Interviewer: The site on this ASCH domain-containing protein from Klosneuvirinae mixes nonpolar side chains with charged groups and exposed backbone. How does a nanobody cover the greasy parts without leaving polar groups buried and unpaired?

The target sequence is MDKIVLSKEIQQPYLDWIKSGEKVYEGRLKTKIEEWGLKIGRRIKFYDKENPDSWVLIDVTSLPTFADFGTAYDVLGSELIPHKTKNEVIKLYNDLFHNSDEKINDTEPSQMIKDKGVIAFGMRVITMRPLLQ

The starting nanobody is QVQLVESGGGLVQAGGSLRLSCAASGFSIRNSIAHWYRQAPGKEREWVAAISPSGGATHYADSVKGRFTISRDNAKNTVYLQMNSLKPEDTAVYYCNVDDSARKPFRIWYWGQGTQVTVSA

Predicted structure:
Amino acid sequence: MDKIVLSKEIQQPYLDWIKSGEKVYEGRLKTKIEEWGLKIGRRIKFYDKENPDSWVLIDVTSLPTFADFGTAYDVLGSELIPHKTKNEVIKLYNDLFHNSDEKINDTEPSQMIKDKGVIAFGMRVITMRPLLQ
Amino acid sequence: QVQLVESGGGLVQAGGSLRLSCAASGFSIRNSIAHWYRQAPGKEREWVAAISPSGGATHYADSVKGRFTISRDNAKNTVYLQMNSLKPEDTAVYYCNVDDSARKPFRIWYWGQGTQVTVSA
């Protein structure tokens, strides 16, 4: 059966961390994952908008649900976001996902994240470009 | 050879309890996040629970929170799911899912064969 491939932009250094195997889970708002229709076995091409010749092809291996990115980090740790502390991860996602005029704090999830929840899907790397040495 | 083998399923009356086990061989689970899933006939596979490599952090689907407990014994290379207050809606094949985190960058995600849980009214 031919796989449907979703193509999605991802920022560096996260793309390189997927390629190296350090980052194994990609976290998004639950509503976004549902909008994409992701299921186990779906295939995604992640690419760097600034250098589209850099990409990785992954299959979705798991779709655990979390209340927020801090709770996801408690379970998934560096496999969600390498080289960051829990509070750095909370701040990172609050900066991306918050209601208009919401006061952001660095140690608690934004109200948008609390309301929507999180899926942090697991990724199995199929192939990549450029290939790892 | 890498294997995951689930066990502990069976027929149980509503309100009863079962303890599922997932024994890994061929690799150590101590560095792996472990998951339980379930699949009822005609339904999509549903995530149930996850546990951090040390066992220090757990998380559950809303439908099982407060009734199910995921745990692990890294010395026995085994993951468990304690299921209490079982309901007919919990009837499903239960699967564990663990990766071999020592294989980088091309990790292999393993699934067991599943164990049947049937909850009668």
């Amino acid at each position: 059966m031919d796989k449907i491939v979703l193509s999605k932009e991802i920022q560096q250094p996260y793309l390189d961390w997927i390629k190296s195997g350090e980052k194994v889970y990609e976290g998004r708002l639950k509503t976004k994952i549902e909008e994409w229709g992701l299921k186990i076995g779906r295939r995604i091409k992640f690419y760097d908008k600034e250098n589209p010749d850099s990409w990785v092809l992954i299959d979705v291996t798991s779709l655990p649900t979390f209340a927020d990115f801090g709770t996801a980090y408690d379970v998934l740790g560096s496999e969600l976001i390498p080289h960051k502390t829990k509070n750095e991860v909370i701040k990172l996602y609050n900066d991306l996902f918050h209601n208009s005029d919401e006061k952001i704090n660095d140690t608690e999830p934004s109200q948008m994240i609390k309301d929507k929840g999180v899926i942090a899907f697991g990724m199995r790397v199929i192939t990549m470009r450029p290939l790892l040495q | 050879q890498v294997q995951l083998v689930e066990s502990g399923g069976g027929l149980v009356q509503a309100g009863g309890s079962l303890r599922l086990s997932c024994a890994a061989s061929g690799f150590s689970i101590r560095n792996s996040i472990a998951h339980w899933y379930r699949q009822a006939p005609g339904k999509e596979r549903e995530w149930v629970a996850a546990i951090s490599p040390s066992g220090g952090a757990t998380h559950y689907a809303d439908s099982v929170k407060g009734r199910f407990t995921i745990s692990r014994d890294n010395a026995k290379n085994t993951v468990y799911l304690q299921m209490n207050s079982l309901k007919p809606e919990d009837t499903a094949v239960y699967y564990c899912n663990v990766d071999d985190s020592a294989r980088k960058p091309f990790r292999i995600w393993y699934w067991g064969q599943g164990t049947q849980v049937t909850v009668s009214a």

Designer: Mutating the nanobody probes that balance, with each mutant compared against the baseline, the best design so far. Every structure and binding change here is a computer prediction, not a measurement. Numbering runs sequentially along each chain, rather than by an antibody scheme.

Interviewer: Any binding benefit from Ser52Asp/Ala57Pro?

Designer: None; it's a predicted liability. In CDR2, both original residues touch target Val75, and Ala57 also meets target Asp74. The mutant has no reliable placement. Charge repulsion or a backbone constrained by proline could be responsible.

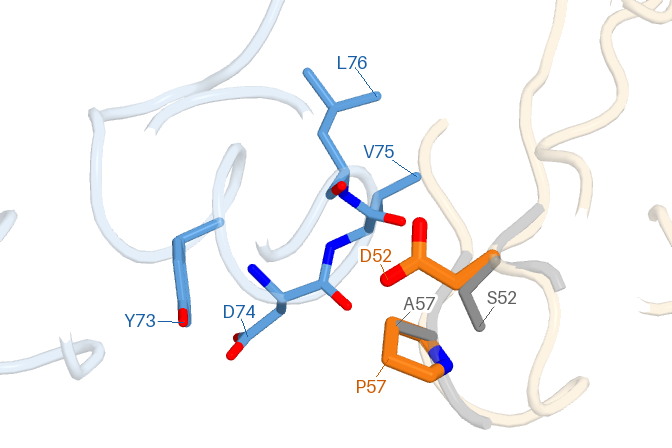
Ser52Asp/Ala57Pro overlaid on the baseline pose near target Asp74 and Val75, with old side chains gray, new ones orange and target residues blue. These views use one predicted model apiece and draw its polar contacts as dashes; only those that persist from model to model count as bonds in the text.

Interviewer: How does Ser101Thr affect recognition of the target?

Designer: Predicted recognition suffers. Ser101 in CDR3 only grazes target Glu79, yet with threonine the binding geometry becomes uncertain. So faint a contact doesn't explain the loss.

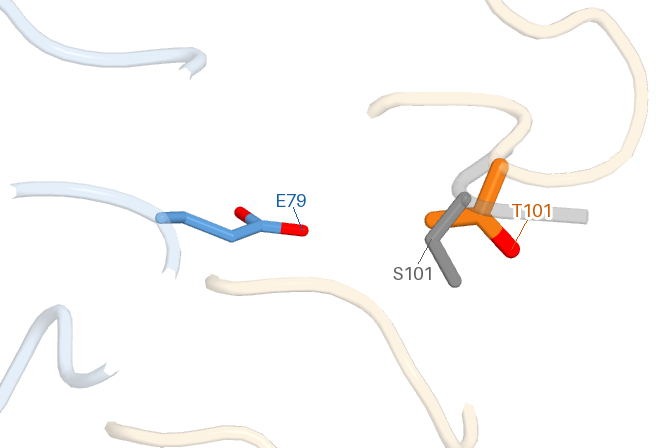
Ser101Thr beside target Glu79.

Interviewer: Is Ser52Ile an improvement?

Designer: No, a predicted regression. Serine rests against target Val75, and the mutant cannot be placed with confidence. Isoleucine ordinarily suits a valine neighbour, so its branched bulk may be the trouble.

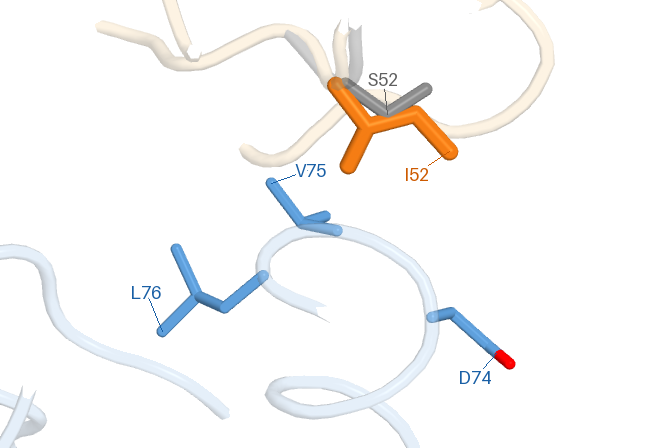
Ser52Ile overlaid on the baseline pose near target Asp74, Val75 and Leu76.

Interviewer: What is the expected effect of Ser52Ala/Phe106Ile?

Designer: It's expected to diminish binding, and no dependable pose emerges. Alanine removes a hydroxyl beside target Val75, while isoleucine replaces the CDR3 ring lying against target Val125 and Met128. Either loss could matter.

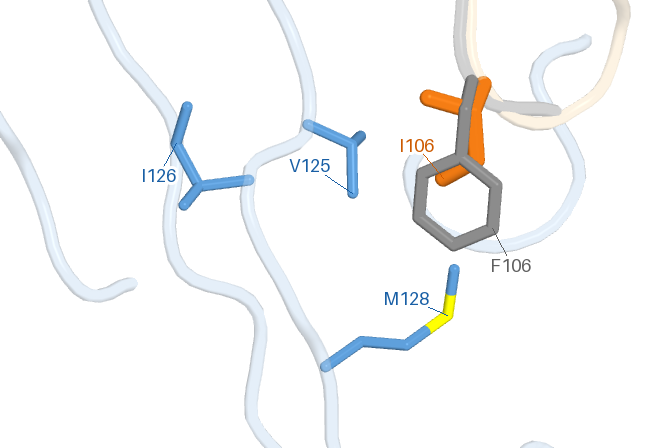
Phe106Ile with target Val125, Ile126 and Met128.

Interviewer: Does His59Ile/Lys104Ser tighten or loosen the complex?

Designer: It loosens the modelled complex. His59 in CDR2 hydrogen-bonds to the backbone of target Thr65 and touches target Phe66 and Thr71, whereas Lys104 in CDR3 hardly reaches the target. The new contacts are uncertain, but isoleucine's side chain cannot supply that bond, which may contribute.

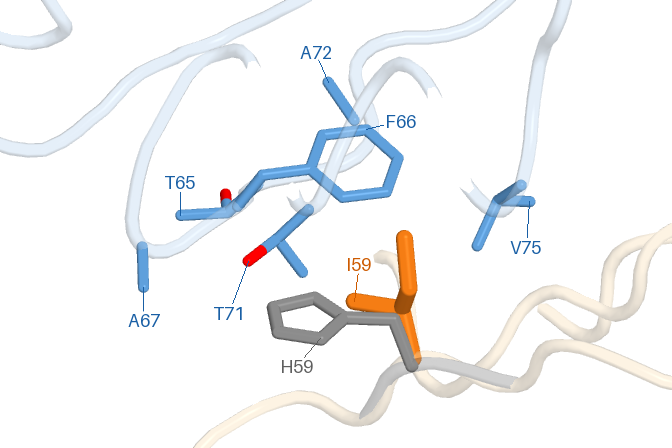
His59Ile overlaid on the baseline pose near target Thr65, Phe66 and Thr71.

Interviewer: Any benefit from His35Met?

Designer: Yes, a large predicted benefit, making this the new baseline. His35 in CDR1 sits against target Tyr25 and Pro64, hydrogen-bonding to the tyrosine. Methionine gives up the bond but keeps both neighbours. A flexible, nonpolar chain probably fits against those rings better than a polar imidazole does.

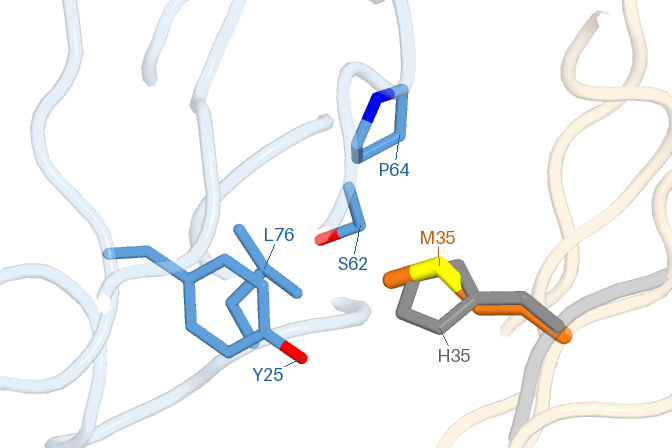
His35Met with target Tyr25 and Pro64.

Interviewer: What does Met35His/Asp99Met do to recognition?

Designer: Predicted recognition suffers badly. Replacing Asp99 in CDR3 removes a negative charge close to target Glu79, yet the pose becomes unreliable. Returning histidine to target Tyr25 and Pro64 undoes the previous gain and is the likely cause, though Met99's own effect is unknown.

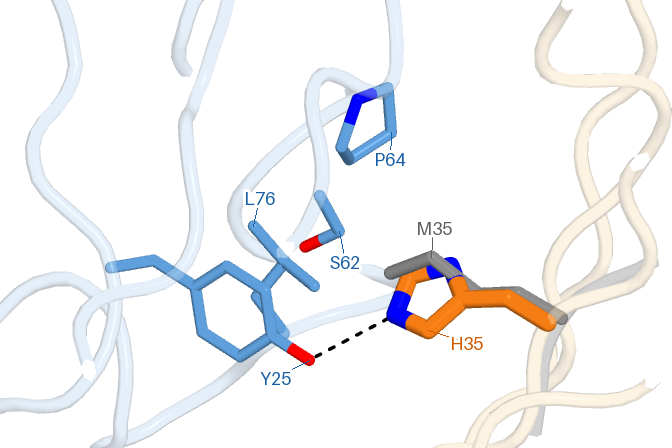
Met35His with target Tyr25 and Pro64.

Interviewer: Does Ile33Val/Pro105Thr improve binding?

Designer: No; predicted binding is about the same, so the baseline stays. In CDR1, valine keeps isoleucine's contact with target Leu76 but loses target Tyr25. In CDR3, threonine trades proline's packing against target Ser20, Met128 and Leu132 for hydrogen bonds to the backbone of target Lys19 and Ser20. The effects may be small or may cancel.

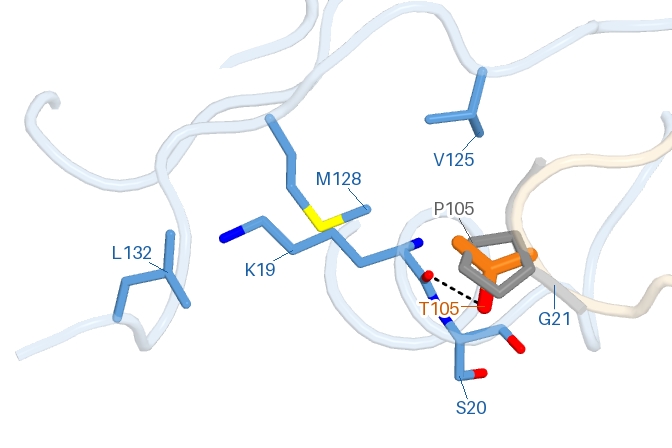
Pro105Thr with target Lys19, Ser20, Met128 and Leu132.

Interviewer: What should I expect from Met35Leu/Pro105Leu?

Designer: Sharply diminished binding is expected, with no trustworthy pose. Branched leucine may fit target Tyr25 and Pro64 less well than methionine, or losing proline may unsettle the loop beside target Met128. Staying nonpolar is apparently not enough.

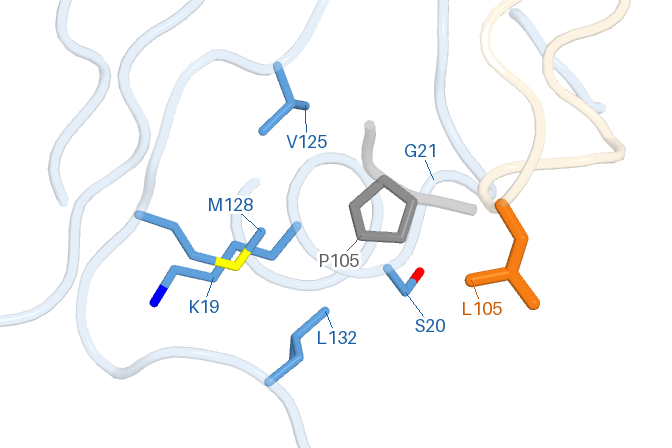
Pro105Leu overlaid on the baseline pose near target Ser20, Met128 and Leu132.

Interviewer: Is the complex tighter or looser with Ile33Val/His59Tyr?

Designer: Much tighter in the model, and both mutations join the baseline. His59 touches target Phe66 and bonds to the backbone of target Thr65. Tyrosine spreads across target Thr65, Phe66, Ala67 and Thr71, bonding to the Ala67 backbone instead. Val33 again keeps only target Leu76, and the nanobody's Met35 gains contact with target Ser62. The larger ring is a plausible explanation, but neither mutation appears alone.

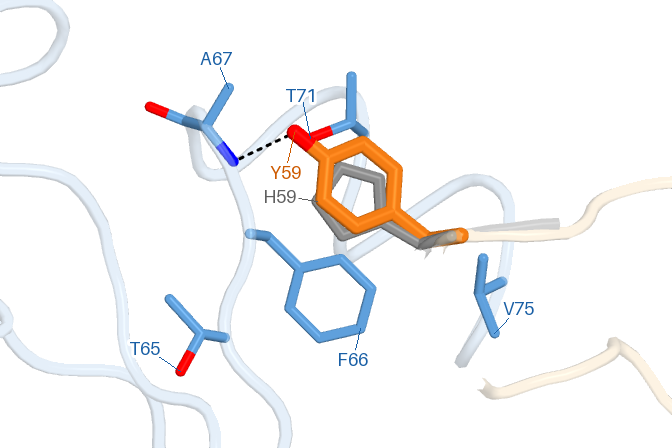
His59Tyr with target Thr65, Phe66, Ala67 and Thr71.

Interviewer: Does Val33Leu bring any benefit?

Designer: None; it's a major predicted liability. Valine nestles against target Leu76, while the leucine mutant finds no convincing placement. Valine and isoleucine both branch next to the backbone, so this position may prefer that shape.

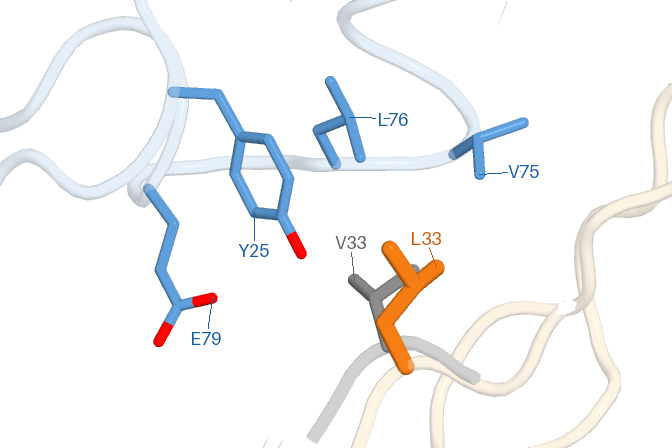
Val33Leu with target Tyr25 and Leu76.

Interviewer: How does recognition respond to Ile51Leu/Asp99Glu?

Designer: It suffers greatly in the prediction, and the pose is left in doubt. Ile51 in CDR2 merely brushes target Val75, and the nanobody's Asp99 has no consistent partner on the target. The contacts don't account for this result.

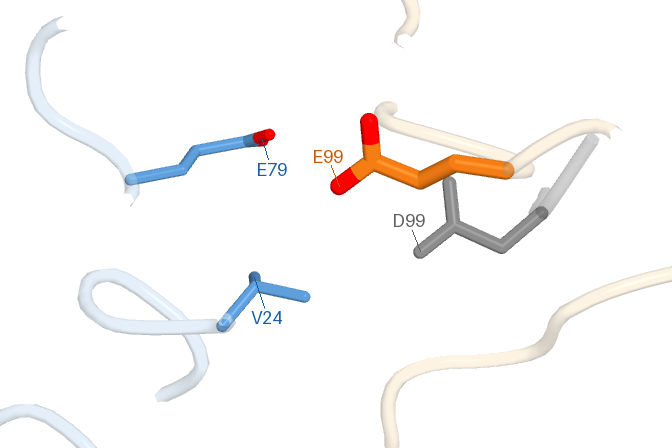
Asp99Glu with target Val24 and Glu79.

Interviewer: Does Met35Tyr/Ser52Tyr represent an improvement?

Designer: No, a large predicted regression. Met35 fits against target Tyr25, Ser62 and Pro64, and Ser52 against target Val75. A bulky ring could crowd either spot, although the mutant's geometry is too uncertain to show it.

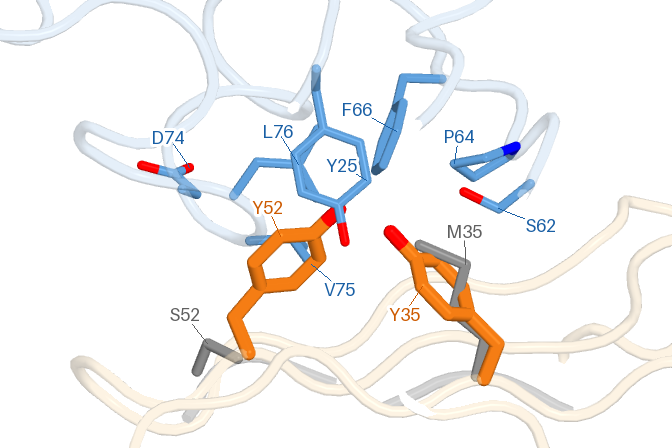
Met35Tyr/Ser52Tyr overlaid on the baseline pose near target Tyr25, Pro64 and Val75.

Interviewer: In short, what is Trp109Leu expected to do?

Designer: It's expected to have essentially no effect, and it isn't kept. Either side chain at this CDR3 position touches target Thr61, suggesting the big ring is dispensable. Meanwhile, the salt bridge to target Glu79 passes from the nanobody's Arg107 to its Lys104, and Arg107 bonds to the backbone of target Met123.

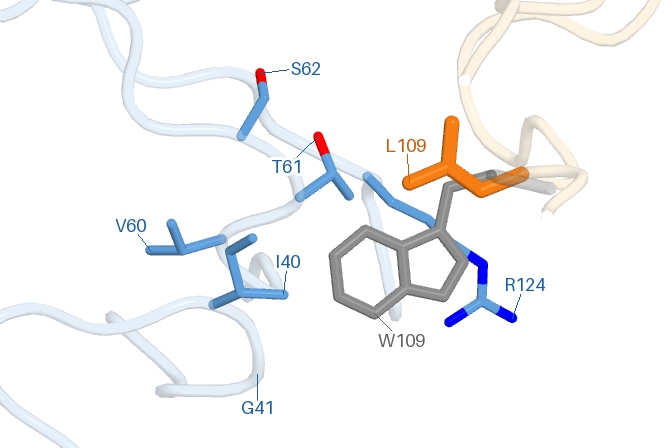
Trp109Leu with target Thr61 and Arg124.

Interviewer: Does Tyr59His/Pro105Ser tighten or loosen things?

Designer: It greatly loosens the modelled complex. Histidine loses target Ala67 and bonds to the backbone of target Thr65 again. Proline lies against target Lys19, Ser20, Val125 and Met128, but serine only skims Ser20. The nanobody's Phe106 also loses target Val125, Ile126 and Met128, so proline may help position its neighbour, though both mutations could contribute.

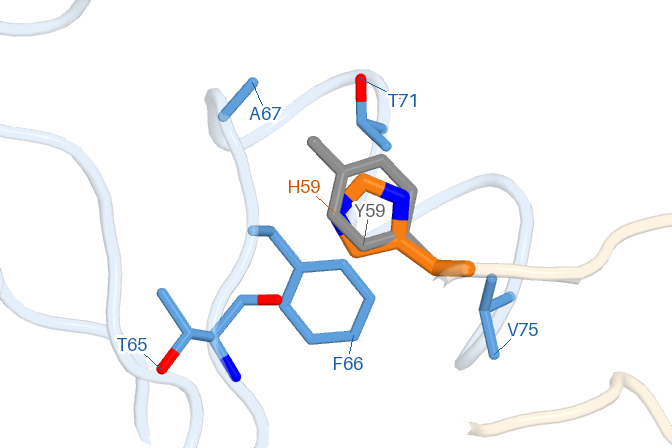
Tyr59His with target Thr65, Phe66, Ala67 and Thr71.

Interviewer: Any gain from Asn31Asp/Arg107Tyr?

Designer: None; the pair is a predicted liability. Position 31 in CDR1 makes no lasting contact either way. In CDR3, tyrosine keeps arginine's contact with target Val24 and bonds to the backbone of target Gly21, but forfeits the salt bridge to target Glu79. That may be a poor exchange.

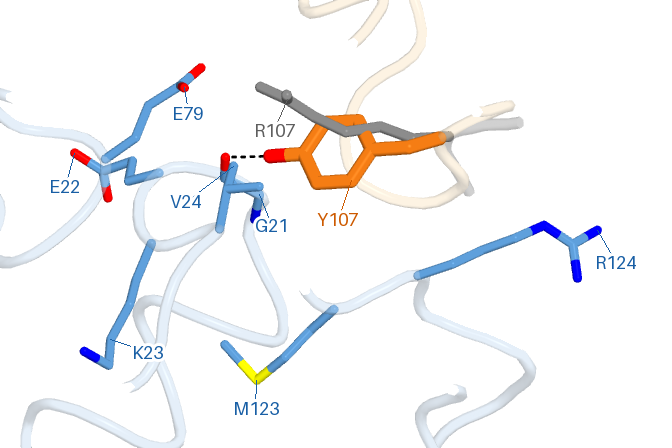
Arg107Tyr with target Gly21, Val24 and Glu79.

Interviewer: How is recognition affected by Arg107Asn/Trp109His?

Designer: Predicted recognition suffers. Histidine stays against target Thr61 and adds a hydrogen bond to it. The short, neutral asparagine scarcely reaches target Val24 and Arg124 and loses the bridge to target Glu79, again suggesting that arginine's reach and charge matter.

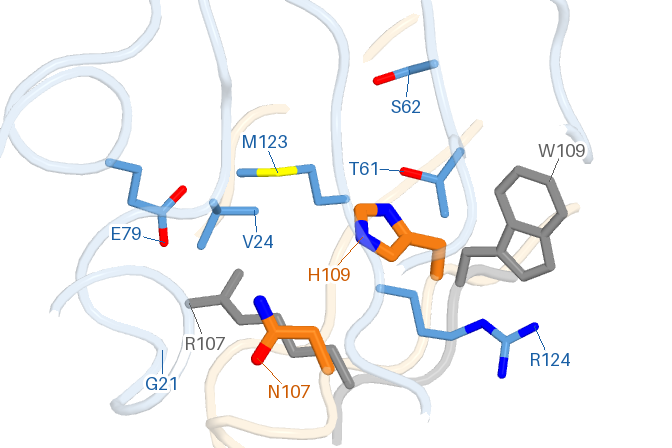
Arg107Asn/Trp109His with target Val24, Thr61, Glu79 and Arg124.

Interviewer: Is Asp99Leu/Trp109Leu an improvement?

Designer: Yes, a predicted improvement, and both mutations are kept. Leu109 retains the contact with target Thr61. Leu99 lightly touches target Val24, Thr61 and Met123, where aspartate has no stable contact. Since Trp109Leu alone is neutral, Asp99Leu probably supplies the gain, at least in this pairing. Removing a charge beside a partly nonpolar surface may count for more than those faint contacts.

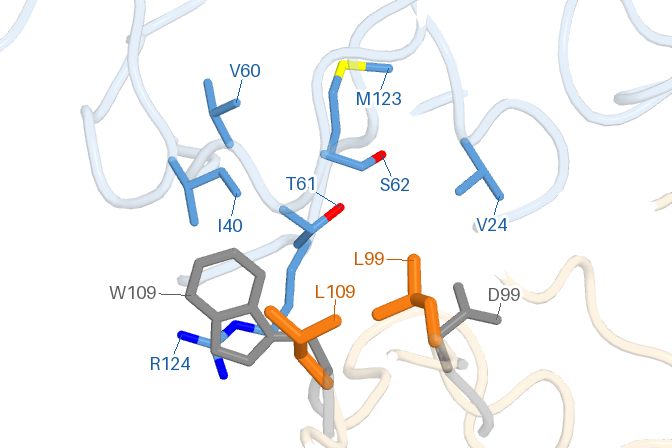
Asp99Leu/Trp109Leu with target Val24, Thr61 and Met123.

Interviewer: Which design comes out best overall?

Designer: The one carrying Ile33Val/His35Met/His59Tyr/Asp99Leu/Trp109Leu. It is predicted to bind far better than the start, and its interface is modelled with confidence.

Its sequence is QVQLVESGGGLVQAGGSLRLSCAASGFSIRNSVAMWYRQAPGKEREWVAAISPSGGATYYADSVKGRFTISRDNAKNTVYLQMNSLKPEDTAVYYCNVLDSARKPFRILYWGQGTQVTVSA

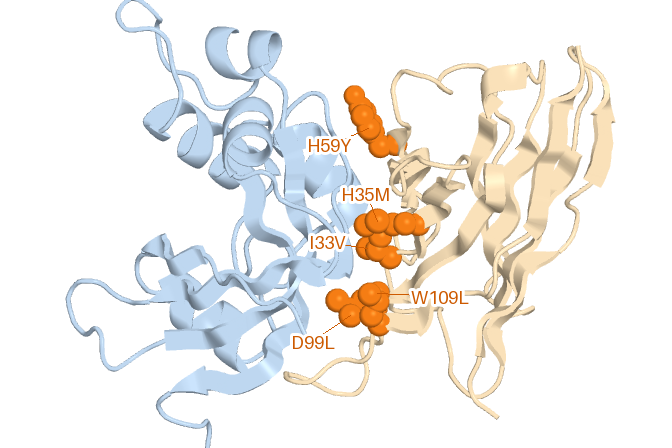
The whole final complex, with the target pale blue, the nanobody pale orange and side chains that differ from the start as orange spheres.

Interviewer: So what does this target want from a binder?

Designer: The predictions favor well-fitted nonpolar packing supported by backbone hydrogen bonds and salt bridges. That means flexible methionine at nanobody position 35 against target Tyr25 and Pro64, and tyrosine at 59 reaching the backbone of target Ala67, together with valine at 33 on target Leu76.

In CDR3, they favor Pro105 and aromatic Phe106 on the patch around target Met128, and long, positive Arg107 for target Glu79. Leucine suits position 99 and suffices at 109. The unchanged framework takes part too: Tyr37 bonds to the backbone of target Leu63, Glu44 pairs with target Lys39, Trp47 covers target Pro64 and Thr65, and Trp111 meets target Ile40.

On the nanobody, the predictions argue against histidine at 35, leucine at 33, threonine at 101 and bulk in place of Ser52. With less certainty, because those mutations come in pairs, they also discourage giving up the ring at 106 or the positive charge at 107.